Interviewer: What surface does the binder cover on this target, an ester cyclase from Dyadobacter?

Designer: It covers an exposed strand near the target's C-terminus and a neighbouring patch of helices and loops, rich in aromatic and aliphatic side chains. All structures here are computed, and every shift in binding is a prediction, not a measurement.

Interviewer: The target sequence is: MGTKESTLLYRWFDQVWNKNDENAIGLLMTDHADFQGIETKSGTKGAPAFKLFFQDFTTQFHNIHIEVEEVISEGEMEAARTVITAKHAATGKDVVIPGLCMVKVESGQIAQAWNSYDFLSMHQQLGGKLVSATDSQFQQ

The starting design, a 63-residue minibinder, is: DDDVRRYRLIYDGDVNPFPLLPYLRYYLLRNIAGSDDDDVTVRMYPKYDDDGKPYALIVIRRR

Here is the predicted structure of the unmutated complex.
Amino acid sequence: MGTKESTLLYRWFDQVWNKNDENAIGLLMTDHADFQGIETKSGTKGAPAFKLFFQDFTTQFHNIHIEVEEVISEGEMEAARTVITAKHAATGKDVVIPGLCMVKVESGQIAQAWNSYDFLSMHQQLGGKLVSATDSQFQQ
Amino acid sequence: DDDVRRYRLIYDGDVNPFPLLPYLRYYLLRNIAGSDDDDVTVRMYPKYDDDGKPYALIVIRRR
């Protein structure tokens, strides 16, 4: 119980996402952090790059809450199993996105991150279907 | 020879998939390609069907 709340990763989800505190991004993530699982614009990295992702996601989804189910830590590594809930603003539909996040911590900040979120499931919950296209009339 | 896979992302109703495509691109790159290797590309093309309904054509190429 108490050990999960003492991790940097738990504080990250709580402050940045659950409390919608964009300023916490620069406090909890380095300016040079390398992270995967989130597409970034070429030439941007670290907290500034994550801020762009955060702004895009919070524009499209409201009522964002991240339940941190488990957190483990060993040395400089922390990993969390999470469930994102949010409302898609354009349709009013709710989504539930399970995920995993692993981070490397340096001096109290995220310096590397590996994210795995089920965004295909997100599309499916919004009514999307990914279907194979074998028609010879493909445009590329 | 290249391995090319093609998909359509289609939606029920009036959902416009285009703003959500960046999230799907990363999922496909990591889960279908399985690598950070530059040998794989994921390209997404916004399209409209004959009824004017938006969809995306997704082309995954492994070189």

How do they fit together?

Designer: The binder's first strand pairs with target K129 to A133 through backbone hydrogen bonds. Its first helix lays L20, Y23, L24 and Y27 against the target helices carrying F57 and H123. Each trial mutates the binder and is compared with the best design so far, the reference.

Interviewer: What happens in the first trial, with L24V in the helix and L57N in the third strand?

Designer: Predicted binding is essentially unchanged, so the reference stays. The smaller valine still rests against target L120 and H123, apparently covering enough of them. N57 reaches target F138, which the leucine does not, with no net benefit.

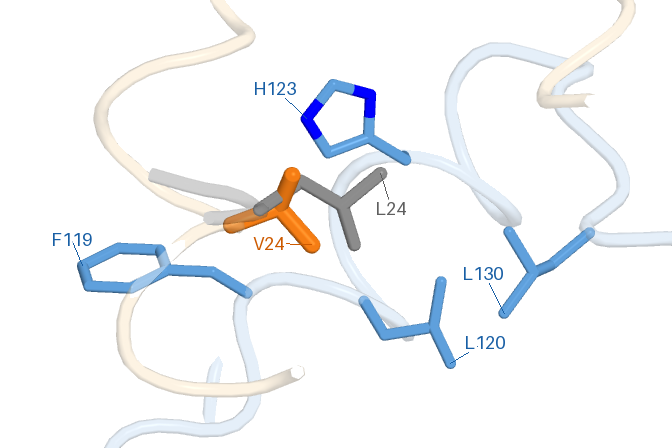
L24V beside target L120 and H123, with the old side chain gray, the new one orange and target residues blue. Dashes in these pictures mark polar contacts in a single prediction; the description keeps to bonds found in a majority of the models.

Interviewer: And larger residues at the same positions, L24F and L57F?

Designer: That pair is predicted to be neutral and is not kept. F24 adds target F119 and L130 to its contacts, while F57 only grazes target T134. Binder L20 loses its hydrogen bond to target H123, possibly offsetting the gain. Position 24 seems to accept hydrophobic residues of quite different sizes.

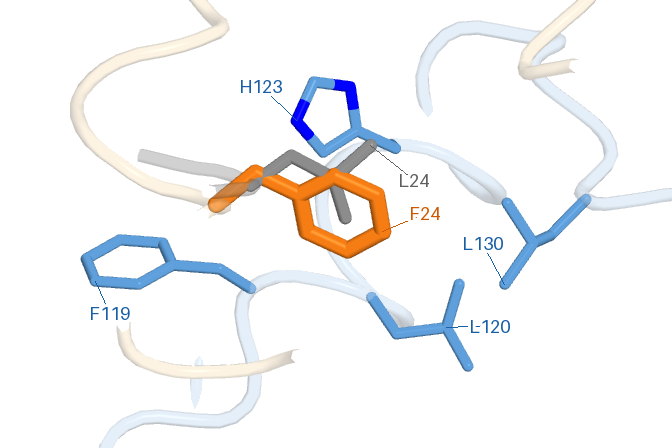
L24F among target F119, L120, H123 and L130.

Interviewer: What about V15M, in the loop before the helix, with L28V?

Designer: This design is predicted to bind better and becomes the reference. V15 hardly reaches target T91 and L126, whereas the longer, flexible methionine settles against target H88. Binder L20 also gains contact with target H88 and M122. V28 gives up a marginal touch on target L130, so methionine is the likelier contributor, though neither mutation is tried alone.

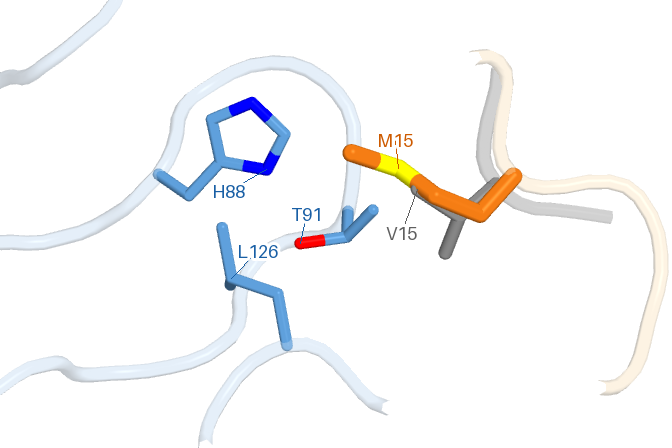
V15M near target H88, T91 and L126.

Interviewer: How do L9W and I58F, both in strands, fare?

Designer: They are predicted to impair binding severely and are discarded. L9 lies against target H123 and G128, and tryptophan extends this to L120, K129 and L130. F58, like the isoleucine, just brushes target L130. However, binder L20 and Y23 both lose target M122, so the bulky indole may be displacing the helix from its seat.

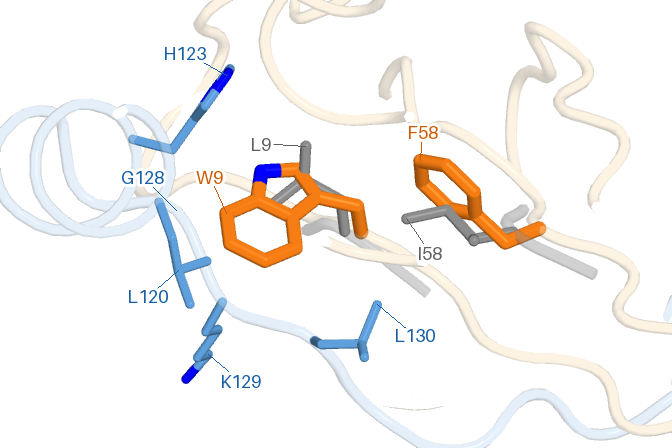
L9W and I58F with target L120, H123 and G128 to L130.

Interviewer: Suppose the loop takes M15D and the helix L20S.

Designer: Predicted binding is greatly reduced, and the reference stands. No reliable complex emerges, so I can only reason from the old contacts. M15 leans on target H88, and L20 nestles among target F61, H88, M122 and H123. A charged aspartate and a small polar serine would probably leave that largely nonpolar patch poorly covered.

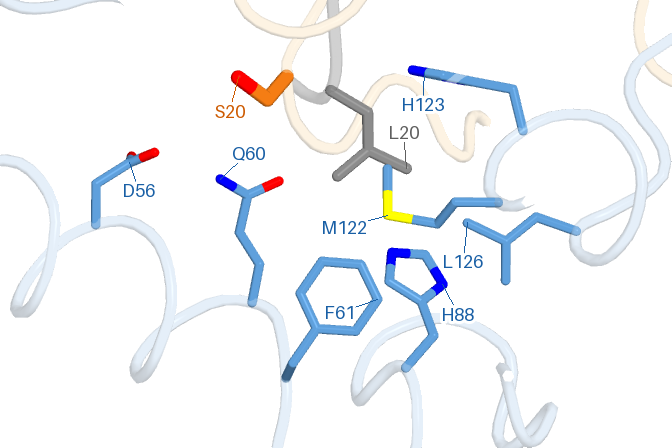
L20S facing target F61, H88, M122 and H123.

Interviewer: What comes of Y26I and R30Y, further along the helix?

Designer: Together they are predicted to boost binding, and both are carried forward. Y26 hydrogen bonds to target Q36 and lies against Q36 and G37; isoleucine gives up Q36 and sits against G37 and E39. Y30, like the arginine, only skims target Q36. A compact side chain at 26 may suit this loop, but the contacts don't clearly explain the gain.

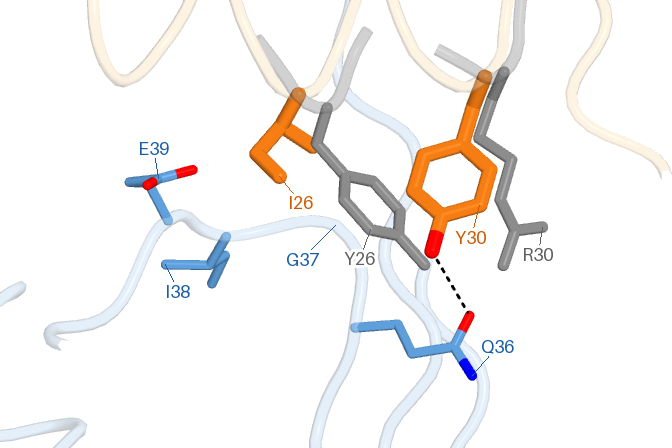
Y26I and R30Y along target Q36 to E39.

Interviewer: Take Y11H, at the end of the first strand, with L20E.

Designer: The variant is predicted to bind far worse and is dropped. Its placement on the target is uncertain. In the reference, Y11 hydrogen bonds to target H123 and covers L126 to G128, which histidine may not reproduce. Glutamate at 20 would bury a charge beside target F61 and M122, a plausible cause.

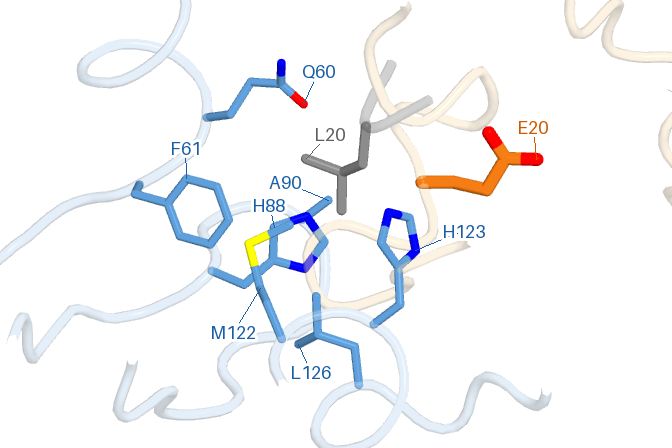
L20E laid onto the earlier design's pose, near target F61, H88, M122 and H123.

Interviewer: And Y7I with L9W, both on the first strand?

Designer: These are predicted to be strongly deleterious, so neither stays. The model cannot settle on a bound arrangement. Isoleucine would remove the ring that Y7 spreads over target L130, V131 and S132. Both designs with W9 fare badly, which suggests limited room by target H123 and G128, although each carries another mutation.

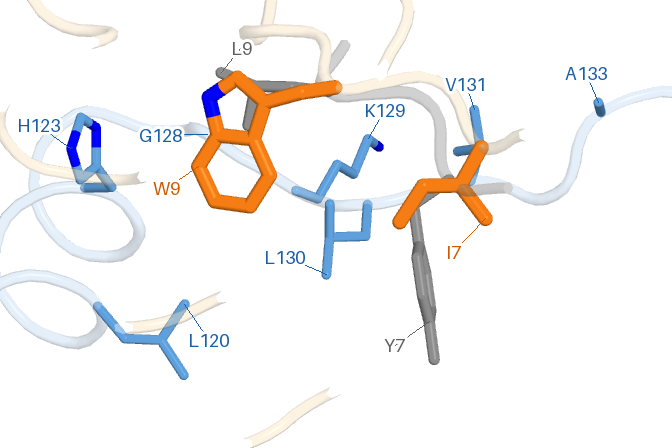
L9W and Y7I beside target H123 and G128 to V131.

Interviewer: What do I10V in the strand and R25Q in the helix do?

Designer: They are predicted to diminish binding, leaving the reference in place. V10 keeps the backbone hydrogen bond to target K129 but, being a carbon shorter, no longer packs against it. Q25 loses the arginine's salt bridge to target E39. Either loss could be responsible.

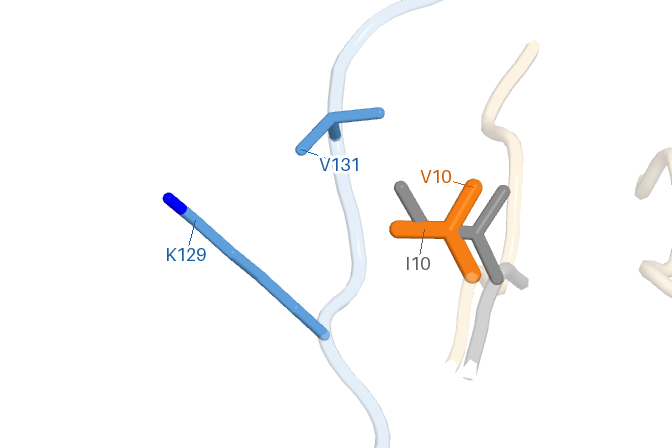
I10V next to target K129 and V131.

Interviewer: How about Y11Q and G13N, where the strand turns into the loop?

Designer: Predicted binding is improved, making this the new reference. Q11 gives up the tyrosine's hydrogen bonds to target H123 and its packing, and bonds instead to the backbone of target L126. N13 bonds to that backbone too, where glycine has no lasting contact. Amides are good partners for exposed backbone at a helix end, which may explain the gain. Binder M15 also picks up target T91 and L126.

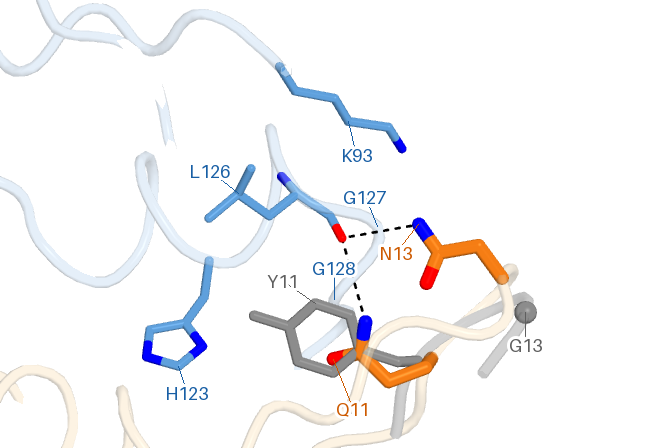
Y11Q and G13N around target H123 and L126 to G128.

Interviewer: What follows from Q11A with L21W in the helix?

Designer: That design is predicted to bind much worse and is set aside. Alanine cannot make the side-chain hydrogen bond to target L126 and scarcely meets G127 and G128. W21 finds no stable partner, where leucine at least grazes target H123. Binder L20 also trades target M122 for H123. The missing amide is a reasonable suspect, but the tryptophan may contribute.

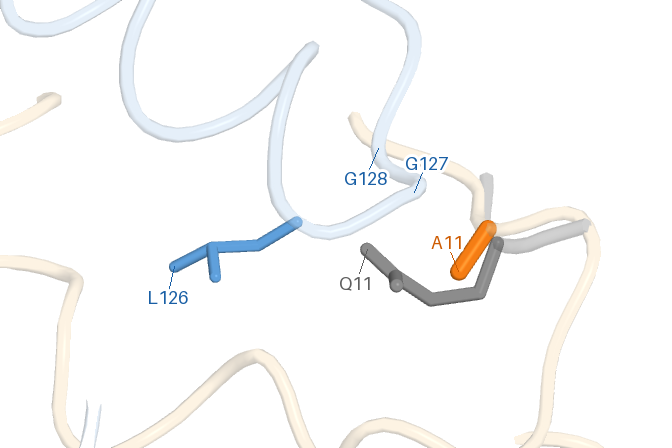
Q11A opposite target L126, G127 and G128.

Interviewer: And the charge changes R5E, in the strand, and N13R?

Designer: They are predicted to diminish binding sharply and are not adopted. There is no trustworthy docked structure to inspect. R5 has no regular contact with the target, whereas N13 bonds to the backbone of target L126. A long, charged arginine may fit that turn poorly, though an indirect effect of E5 remains possible.

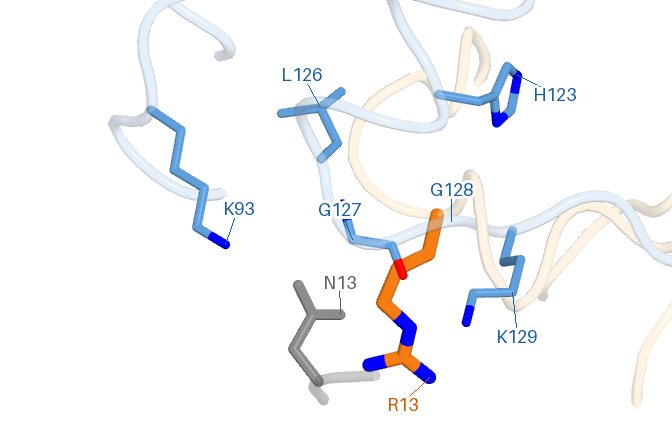
N13R laid onto the earlier design's pose, near target K93 and L126 to K129.

Interviewer: What if the helix takes L20Y and Y30L?

Designer: Predicted binding is heavily reduced, so the reference holds. Again the binder has no dependable position. Tyrosine may be too large for the space L20 fills among target F61, H88 and M122. Leucine at 30 would also remove a ring that now lies on target Q36 and G37. Serine, glutamate and tyrosine at 20 all accompany large predicted losses, suggesting that both size and nonpolar character matter.

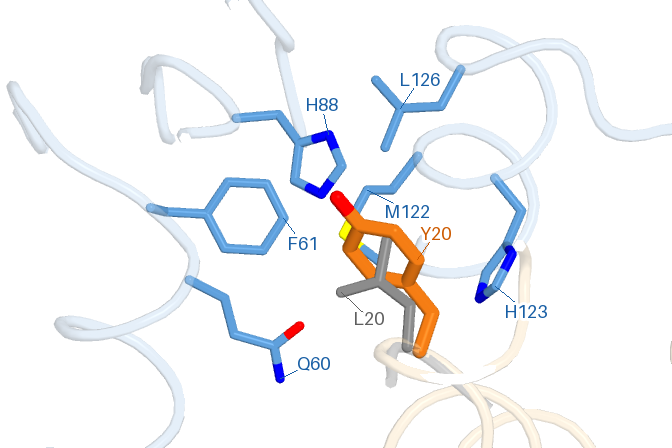
L20Y laid onto the earlier design's pose, among target F61, H88 and M122.

Interviewer: How does I10V do when paired with Q11E?

Designer: The pair is predicted to impair binding and is not retained. V10 still holds target K129 but loses V131. E11 bonds to the backbone of target G128 instead of L126; a carboxylate cannot donate a hydrogen bond as glutamine's amide can. Both trials with V10 also lose some strand packing, hinting that isoleucine's extra carbon is useful.

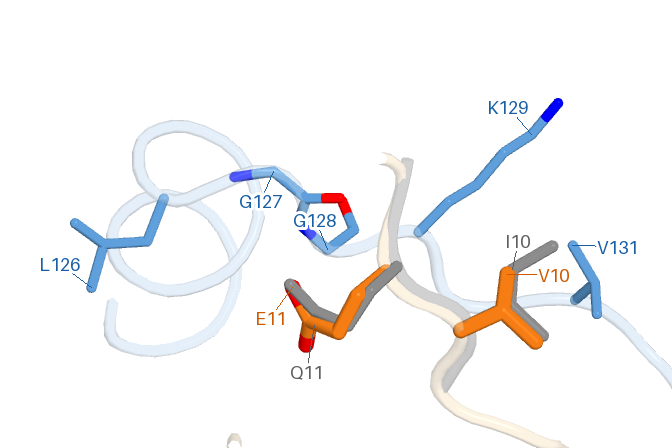
I10V and Q11E along target L126 to K129 and V131.

Interviewer: What about Y23F, with I26Y restoring the original tyrosine?

Designer: This variant is predicted to bind worse, and the reference remains. F23 keeps the packing against target F53, F57, F119 and M122, but without a hydroxyl it loses the hydrogen bonds to target D56 and the F57 backbone. Y26 regains target Q36 and loses E39, while binder Y30 comes away from target Q36 and G37. Both the lost bonds and competition between these tyrosines could matter.

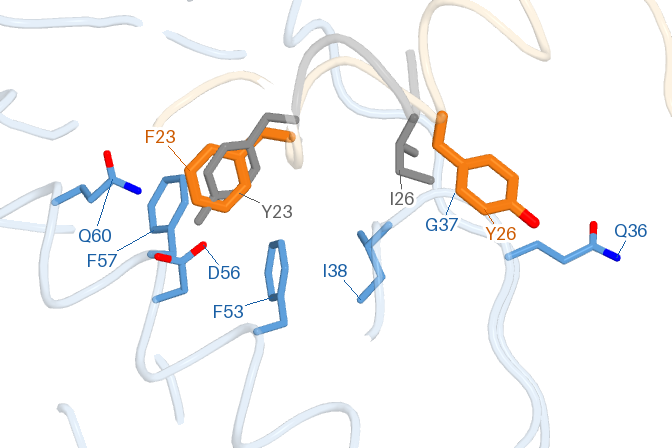
Y23F and I26Y with target Q36 to I38, F53, D56 and F57.

Interviewer: And L9E in the strand with D12N in the loop?

Designer: They are predicted to be highly deleterious and are left behind. No convincing complex forms in the model. Glutamate would put a charge where L9 shelters against target H123 and G128. D12 bonds to target G127 through its backbone, which asparagine could also do, so I suspect position 9 more.

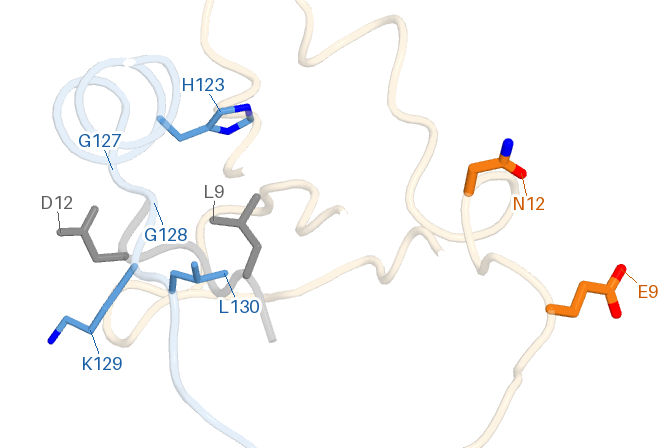
L9E and D12N laid onto the earlier design's pose, by target H123, G127 and G128.

Interviewer: What happens with R25E and Y27F in the helix?

Designer: Predicted binding is about the same, so the reference is kept. E25 loses the salt bridge to target E39 and touches T40 instead. F27 lies against target D118 and L120 just as the tyrosine does. Both the bridge and this hydroxyl look dispensable, which points toward I10V as the cause of the earlier predicted loss with R25Q.

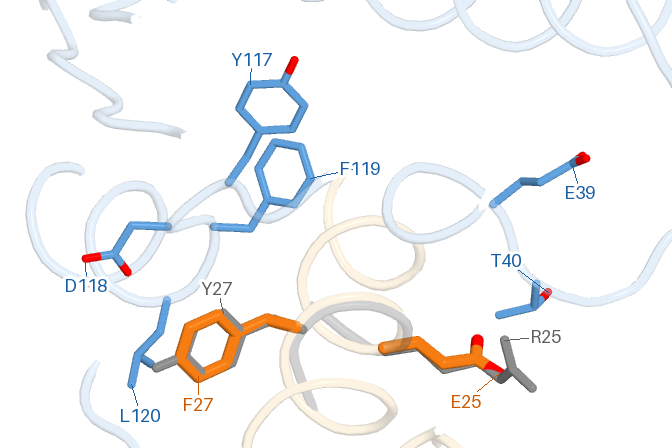
Y27F and R25E near target E39, T40, D118 and L120.

Interviewer: Which design comes out best overall?

Designer: The one carrying Y11Q, G13N, V15M, Y26I, L28V and R30Y, which is predicted to bind far better than the start, with a confidently modelled interface.

Its sequence is: DDDVRRYRLIQDNDMNPFPLLPYLRIYVLYNIAGSDDDDVTVRMYPKYDDDGKPYALIVIRRR

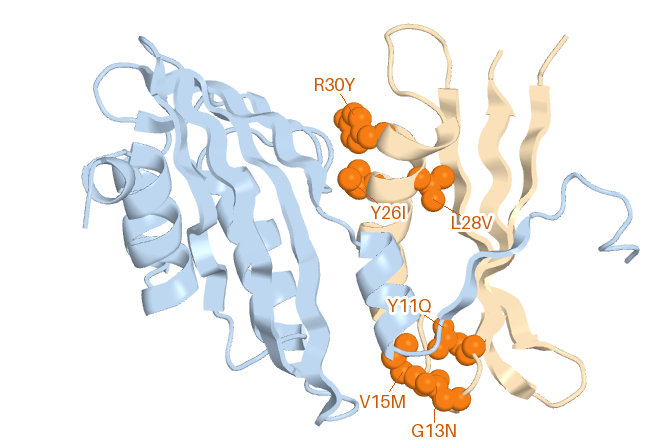
The final complex, with the target pale blue, the binder pale orange and side chains that differ from the start as orange spheres.

Interviewer: So what does this target want from a binder?

Designer: Since the mutations come in pairs, single positions are judged by inference. The predictions favor a binder strand paired with target K129 to A133, carrying Y7, a moderate-sized leucine at 9 and isoleucine at 10. They favor neutral amides at 11 and 13 for the backbone of target L126, and methionine at 15 reaching target H88.

On the binder's helix, they favor leucine at 20 against target F61 and M122, and tyrosine at 23, whose ring meets the target's phenylalanines while its hydroxyl bonds to D56. I26 with Y30 suits the target loop around G37. Position 24 tolerates various hydrophobic residues, 27 takes tyrosine or phenylalanine, and 25 need not be positive. The changes to avoid are bulk or charge at 9 and 20, a small polar residue at 20, shortening I10, and giving up the amides at 11 and 13.